# Side-chain changes in a minibinder against a Pelagicoccus acetyltransferase

The target was a GNAT family N-acetyltransferase from Pelagicoccus.

Target sequence: MTFRQFSTRDEAYSMAIQLRDAHLRAPLGLKLNELDTAGEDQQLHFGLFDGQRILACVSFKQLDDKRMKLRQMVVDPSLQRSGLGRTLIANAEETLMKRGCLEITLSARASARAFYEKLGYRAIGESFVEVGIEHLKMDKSL

Starting minibinder: GIFYSLRSFAEKQAVYYEILREIHRLQAAGVRIEIFDVRSGGRLLARIPYDPEFDSQDLALYMLSVLEEWRRQQ

Folding the sequences together gives this model.
Amino acid sequence: MTFRQFSTRDEAYSMAIQLRDAHLRAPLGLKLNELDTAGEDQQLHFGLFDGQRILACVSFKQLDDKRMKLRQMVVDPSLQRSGLGRTLIANAEETLMKRGCLEITLSARASARAFYEKLGYRAIGESFVEVGIEHLKMDKSL
Amino acid sequence: GIFYSLRSFAEKQAVYYEILREIHRLQAAGVRIEIFDVRSGGRLLARIPYDPEFDSQDLALYMLSVLEEWRRQQ
Repeated sequence: MTFRQFSTRDEAYSMAIQLRDAHLRAPLGLKLNELDTAGEDQQLHFGLFDGQRILACVSFKQLDDKRMKLRQMVVDPSLQRSGLGRTLIANAEETLMKRGCLEITLSARASARAFYEKLGYRAIGESFVEVGIEHLKMDKSL
Repeated sequence: GIFYSLRSFAEKQAVYYEILREIHRLQAAGVRIEIFDVRSGGRLLARIPYDPEFDSQDLALYMLSVLEEWRRQQ
């Protein structure tokens, strides 16, 4: 199992897109569109691999010179609860720290709160989607 | 408020992304967005306040979650 950073020009990006798409869009009969990937060439992308198979991926968008926003976190559904998400995030955090990142923020569904809390993230403020599926802002100082 | 229909949404890829494009534009202009399920008598599904750190890709992912939950309830 290998931790890799990759760009939108790498084959790994196509694999990450397929993993994200299979989890979210394929069940709805939808395919990715330019709106879903806009600006990702300006973001940092990380994945965990077993040989040529991608097992999990995550992306980070720069908010300012010291803050990153975590996005697009996906673990292969067949490998849930195997610690892959924790491993991926921990390695990504170390990489971002070396780049001078001091803080990571994210928006998560309420159902994912416990996962991020175990990784040292904390909820900040109130949930910001008032009806439907609730979302929380969370952050972590590195 | 602005309203969009999601009636045959899964069959109409272009319609979904056209709606998402409009929501992105309106959100960038500071417009509050409300999403309704007209098939369930107009039940409010979501109210999204303006938040500059909740960008267009976050909104797209949220919208997919709403649609997934809506389909599951059908």

All structures and binding outcomes described here were computed rather than measured.

## The second helix and third strand

The first step put aspartate in place of Ser65, in the binder's second helix, and the model expected binding to hold. Serine had only grazed the target's Arg109 and Ile133, whereas aspartate rested against both and hydrogen-bonded to target His135. The closer contact brought no clear benefit, and the starting design remained the running best.

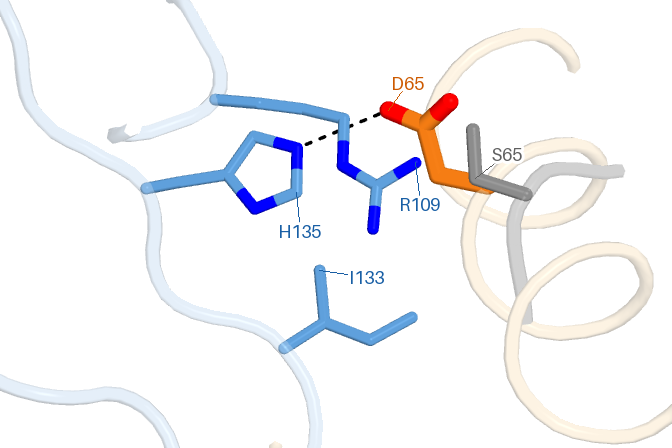
Aspartate (orange) in place of binder Ser65 (gray), with target Arg109, Ile133 and His135 (blue). These views use one predicted model apiece and draw its polar contacts as dashes; a bond that most other predictions lack is treated as absent in the text.

With aspartate in place of Gln57, earlier in that helix, the binder was predicted to bind more tightly. Glutamine had hydrogen-bonded to the target's Glu40, Gln43, Arg71 and Asp36 backbone. In a shifted pose, aspartate formed a salt bridge with target Arg25 and hydrogen bonds with target Gln72, suggesting that a short, negatively charged side chain suited this arginine-rich site. The mutation was carried forward.

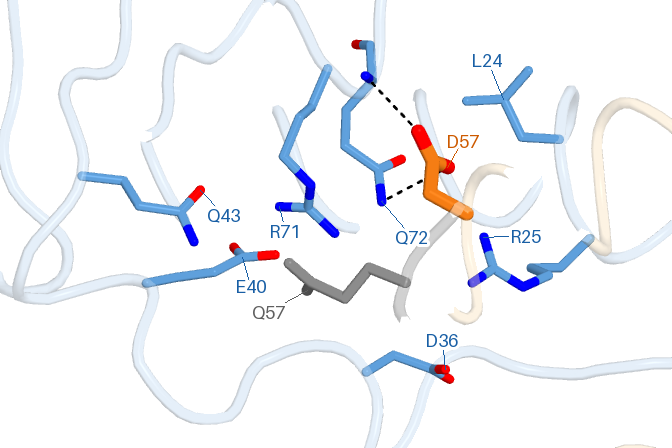
Aspartate in place of binder Gln57, with target residues including Arg25, Arg71 and Gln72.

The predicted verdict on methionine in place of Leu45, in the binder's third strand, was steady binding. Leucine had brushed target Ile133, and methionine met target Glu130 and Val131 just as lightly, as might be expected at the rim of an interface. Leucine was retained.

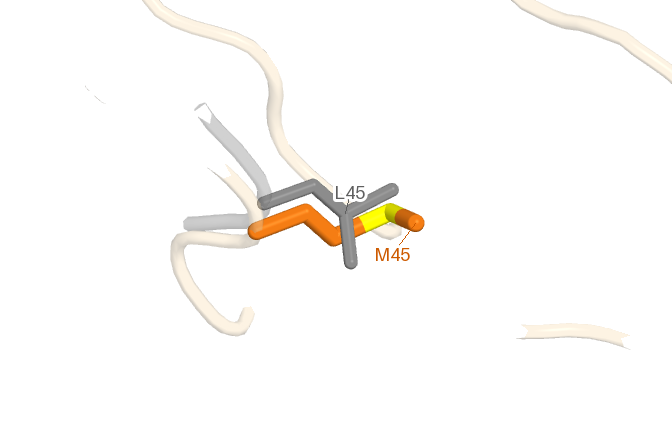
Methionine in place of binder Leu45, with the old binder laid onto the new pose.

## The first helix and a loop outside the interface

For leucine in place of Tyr16, in the binder's first helix, the model expected binding to fall. Tyrosine had lain against target Leu30, but the mutant could not be placed reliably on the target. The ring's reach or its hydroxyl may have supplied something that a smaller aliphatic group could not. Tyrosine stayed.

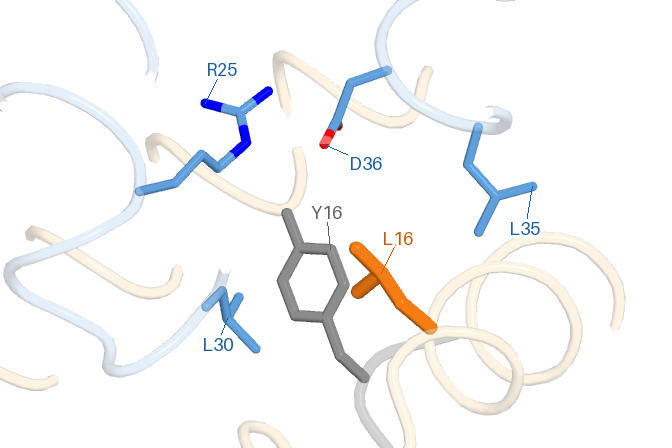
Leucine in place of binder Tyr16, with target Arg25, Leu30, Leu35 and Asp36.

With glutamate in place of Ile33, in a binder loop, tighter binding was predicted. Neither residue made lasting contact with the target, so local contacts did not explain the gain. The pose shifted, bringing binder Pro49 against target Phe128 and binder Phe54 against target Ser107 and His135, which suggested an indirect effect. Glu33 joined Asp57 in the running best.

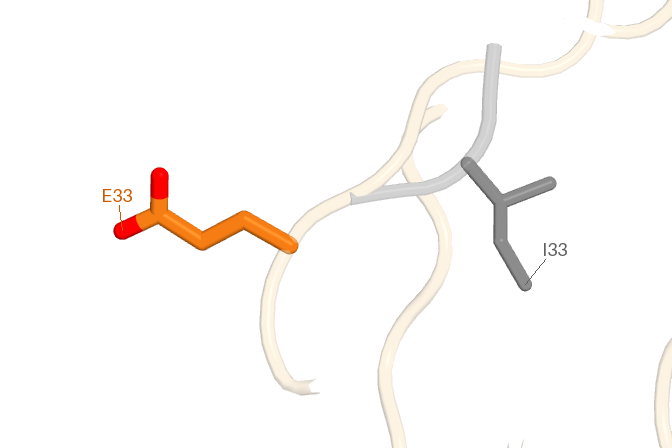
Glutamate in place of binder Ile33, with the old binder laid onto the new pose.

## The surface around target Arg109 and Glu130

Aspartate in place of binder Ser65 was tried on this new background, and the computed verdict was steady binding. Serine now hydrogen-bonded to target Arg109; aspartate made that a salt bridge and leaned on target Ile133. The cost of stripping water from a charged group may have offset the attraction. The running best was unchanged.

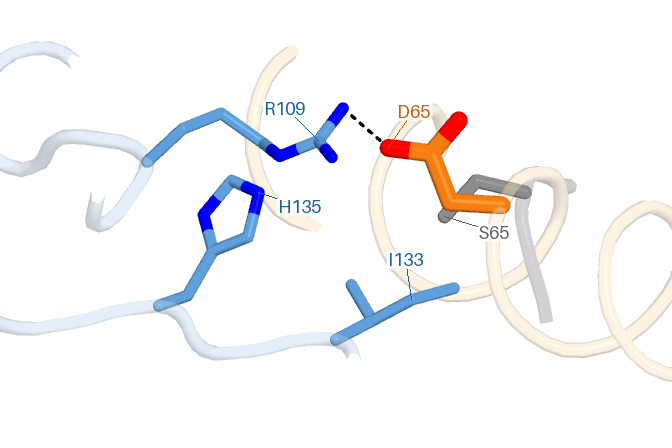
Aspartate in place of binder Ser65, with target Arg109, Ile133 and His135.

For methionine in place of binder Leu45 together with aspartate in place of Ser65, the model expected binding to hold. Aspartate again paired with target Arg109, while methionine, like leucine, only skimmed target Glu130. Mutations that had been neutral separately stayed neutral together, and the pair was set aside.

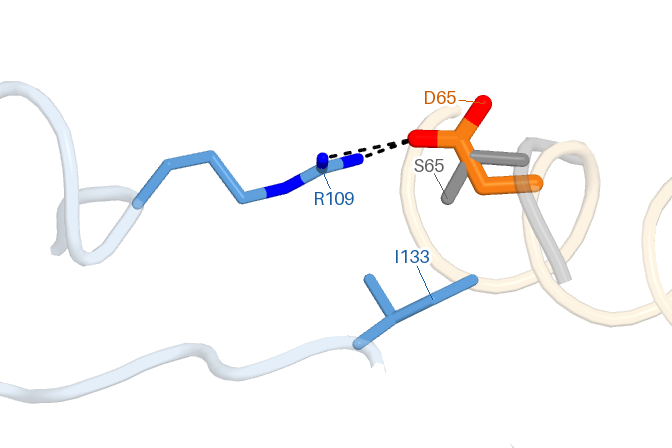
Aspartate in place of binder Ser65 in the double mutant, with target Arg109 and Ile133.

## The first helix and third strand

With tyrosine in place of His24, in the first helix, the binder was predicted to bind more loosely. Tyrosine preserved histidine's packing against target Leu35 and the hydrogen bond to its backbone, and also reached target Ala38. However, binder Leu20 lost contact with target Asp36, and binder Val66 with target Glu130. The larger ring may have disturbed the fit elsewhere, and histidine was kept.

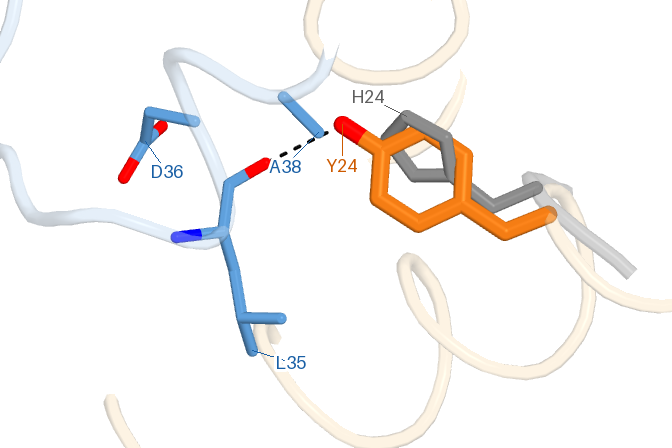
Tyrosine in place of binder His24, with target Leu35, Asp36 and Ala38.

The next step placed methionine in place of Gln13, in the binder's first helix, and tyrosine in place of Ile48, in its third strand; predicted binding worsened greatly. Methionine touched target Leu28 and Leu30 but gave up glutamine's hydrogen bond to the target's Lys31 backbone. Tyrosine met target Phe128, as isoleucine had. The pose moved, and binder Tyr16 lost its hydrogen bonds to target Arg25 and Asp36. Neither mutation could be blamed alone, and both were dropped.

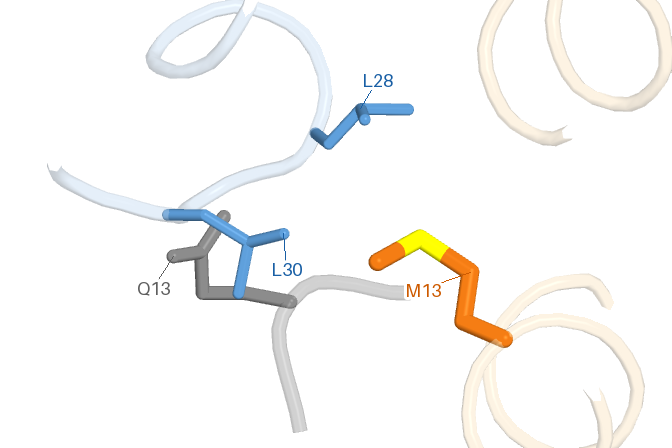
Methionine in place of binder Gln13, with target Leu28 and Leu30 and the old binder laid onto the new pose.

For methionine in place of Arg47, in the binder's third strand, the model expected binding to fall. Both side chains made only marginal contact with target Glu130, but the mutant lost contacts from binder Pro49 and Tyr62 to target Phe128. Arginine's positive charge may have helped hold this region near the acidic target loop, and it was retained.

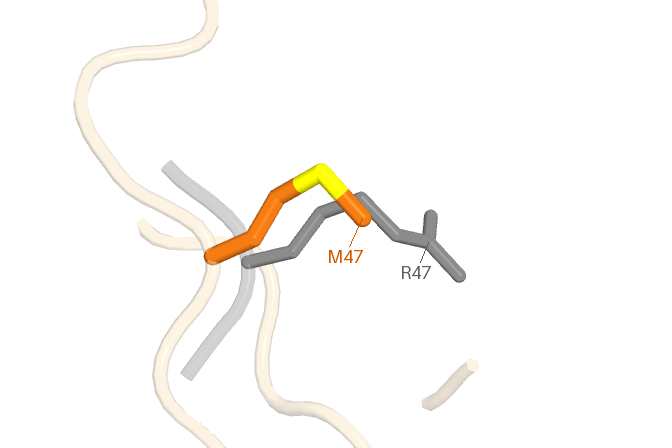
Methionine in place of binder Arg47.

## The surfaces around target Arg71 and Leu35

With glutamate in place of both Arg47 and Asp57, the binder was predicted to hold the target more loosely. Glu47 had no stable target contact. Binder Asp57 had bridged target Arg25 and Arg71 and hydrogen-bonded to target Gln72, whereas Glu57 kept only the Arg71 bridge. Either the charge reversal near target Glu130 or the longer acid at position 57 could have been responsible. Neither was adopted.

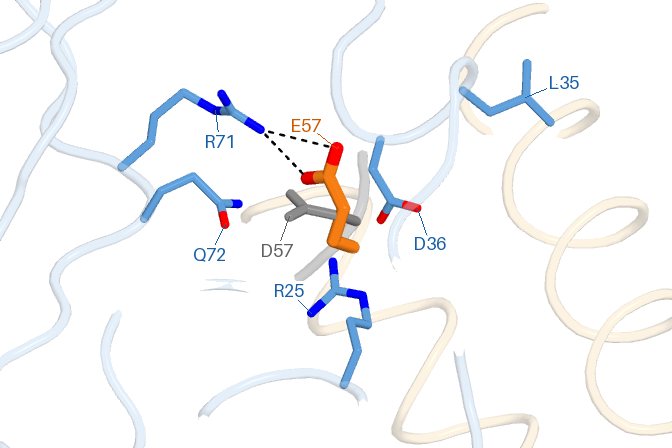
Glutamate in place of binder Asp57, with target residues including Arg25, Arg71 and Gln72.

For tyrosine in place of Leu20, in the binder's first helix, with glutamate in place of Gln73, in its second, the computed verdict was much worse binding. Leucine had nestled against target Leu35 and Asp36, while glutamine scarcely reached target Val131. No dependable pose emerged for the mutant. Crowding by the larger ring was plausible, but could not be separated from the added charge, and both mutations were discarded.

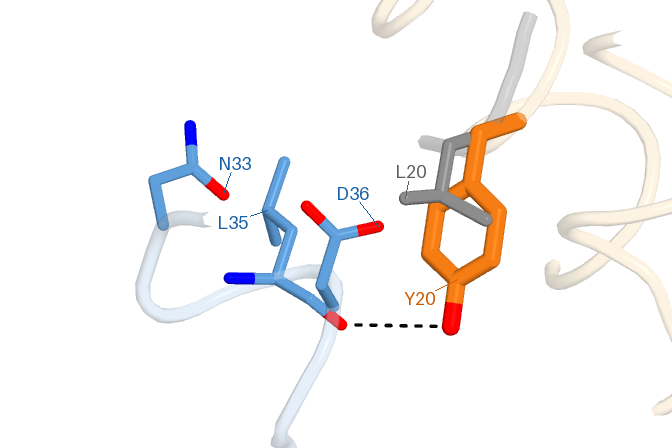
Tyrosine in place of binder Leu20, with target Asn33, Leu35 and Asp36.

For glutamine in place of Asp55, in the loop before the binder's second helix, the model expected binding to fall sharply. Aspartate had sat against target Lys69 and Arg71, forming a salt bridge with the latter. Neutral glutamine only brushed target Lys61 and Arg71, and the pose shifted. The negative charge probably anchored the loop to this basic patch, so far as the contacts showed. Aspartate stayed.

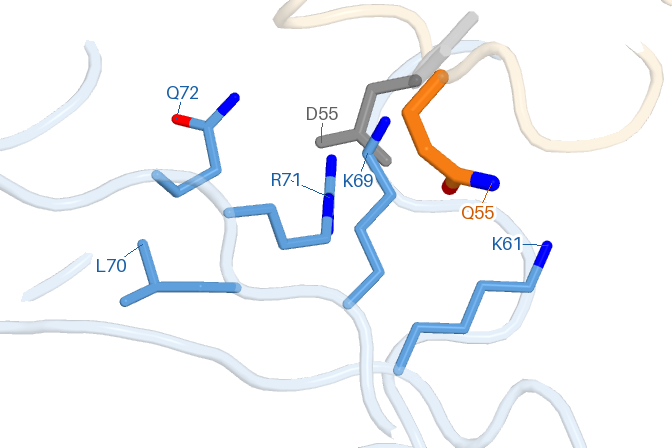
Glutamine in place of binder Asp55, with target residues including Lys61, Lys69 and Arg71.

With phenylalanine in place of His24 and methionine in place of Leu45, the binder was predicted to bind less tightly. Phenylalanine still touched target Leu35 but could not hydrogen-bond to its backbone, methionine made no lasting contact, and the pose moved. Methionine's earlier neutrality cast suspicion on position 24. Because tyrosine there had kept the hydrogen bond and also fared worse, ring size was the likelier common cause. Neither mutation was kept.

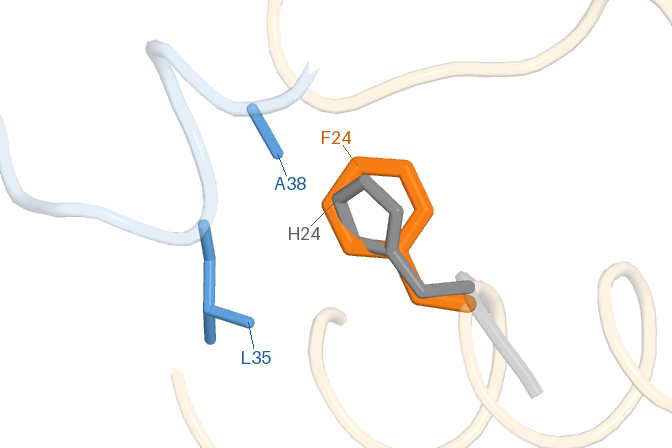
Phenylalanine in place of binder His24, with target Leu35 and Ala38.

## The target-facing sides of the two helices

The predicted verdict on glycine in place of Asp58, in the binder's second helix, was far weaker binding. Aspartate had hydrogen-bonded to target Ser107, and the mutant's placement on the target was uncertain. Glycine removed both that bonding group and a charge near the basic patch, and may also have loosened the helix. The mutation was rejected.

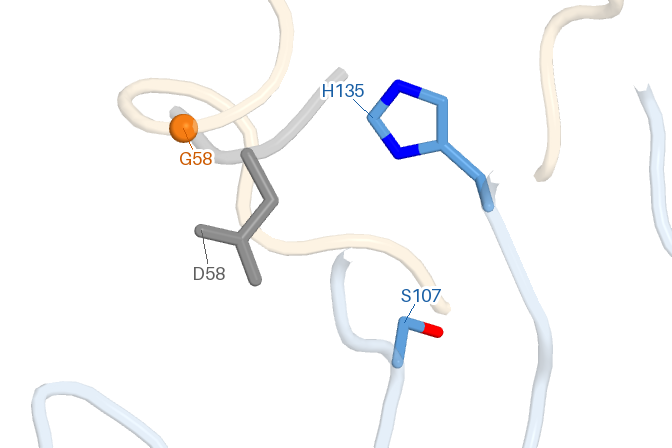
Glycine in place of binder Asp58, with target Ser107 and His135.

For phenylalanine in place of Lys12, in the binder's first helix, combined with aspartate in place of Ser65, the model expected binding to rise greatly. Lysine had hydrogen-bonded to the backbone of target Leu28. In a shifted pose, phenylalanine lay against that leucine, joined by binder Phe9. Aspartate exchanged serine's hydrogen bond to target Arg109 for a salt bridge and also engaged target Ile133 and His135.

Asp65 alone had been neutral on the same background, so the gain appeared to need Phe12, perhaps because it covered a hydrophobic side chain. Phe12 was not tested alone, however, and the two may have cooperated. Both entered the running best.

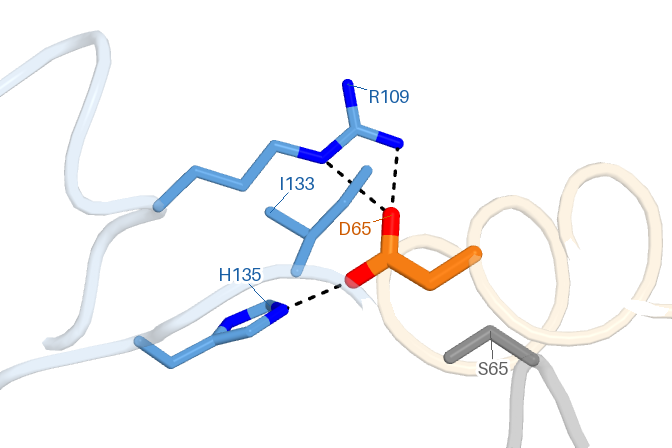
Aspartate in place of binder Ser65 in the double mutant, with target Arg109, Ile133 and His135.

With asparagine in place of Asp57, the binder was predicted to bind more loosely. Aspartate had by now formed salt bridges with target Arg20, Arg25 and Arg71. Asparagine touched target Arg71 and Gln72 and hydrogen-bonded to the latter's backbone, but the bridges were gone. Since the two side chains are nearly equal in size, charge was the likely difference. Aspartate was retained.

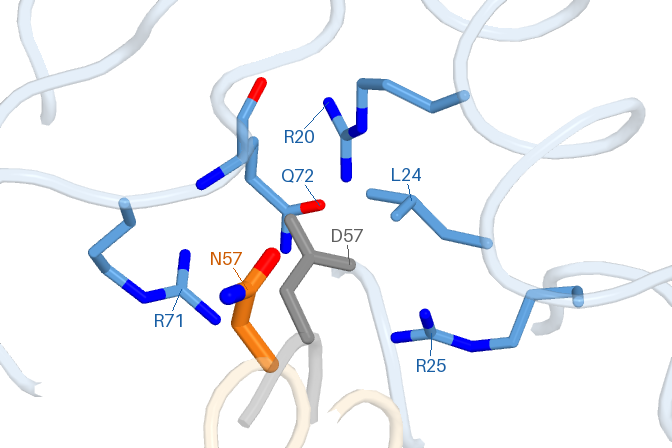
Asparagine in place of binder Asp57, with target Arg20, Leu24, Arg25, Arg71 and Gln72.

The computed verdict on phenylalanine in place of Leu61, in the binder's second helix, was worsened binding. Leucine had rested against target Arg109 and His135; phenylalanine kept the first, lost the second and reached target Leu24 and Gln72. Binder Phe9 and Leu67 meanwhile parted from target Leu28 and Pro27, respectively, suggesting that the extra bulk disturbed neighbouring packing. Leucine stayed.

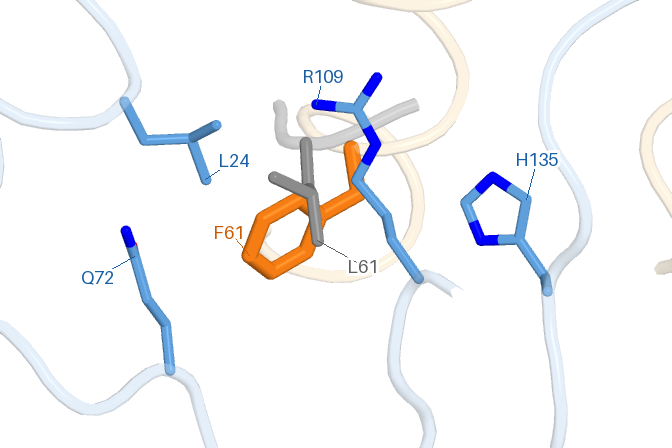
Phenylalanine in place of binder Leu61, with target Leu24, Gln72, Arg109 and His135.

## The interface as a whole

The overall best design carried Phe12, Glu33, Asp57 and Asp65. It was predicted to bind far better than the starting design, through a confidently modelled interface.

Final sequence: GIFYSLRSFAEFQAVYYEILREIHRLQAAGVREEIFDVRSGGRLLARIPYDPEFDSDDLALYMLDVLEEWRRQQ

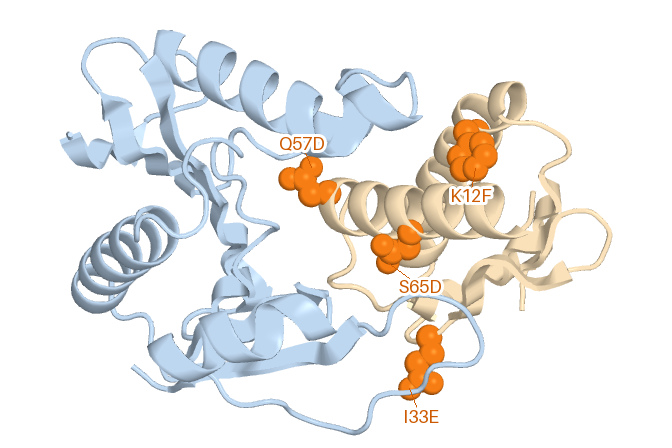
The final complex, with the target pale blue, the binder pale orange and the side chains that differ from the start as orange spheres.

The predictions favored short acidic side chains at binder positions 55, 57 and 58, facing the target's Arg20, Arg25, Lys69 and Arg71. Beside this charged centre, they favored hydrophobic cover for target Leu28, with phenylalanine at binder position 12, at least when accompanied by Asp65 opposite target Arg109. The binder's first helix was best served by tyrosine at 16 and histidine at 24 and, on the weaker evidence of paired mutations, glutamine at 13 and leucine at 20. Leucine was preferred at 61, arginine at 47 near target Glu130, and glutamate at 33 despite its lack of direct contact.

The changes to avoid, according to the predictions, were neutralizing the central aspartates, removing the positive charge at 47, trading Tyr16 for leucine and placing larger aromatic rings at 24 or 61. Added contacts at a single residue were not enough to raise predicted binding, and were best judged alongside what the rest of the interface kept or lost.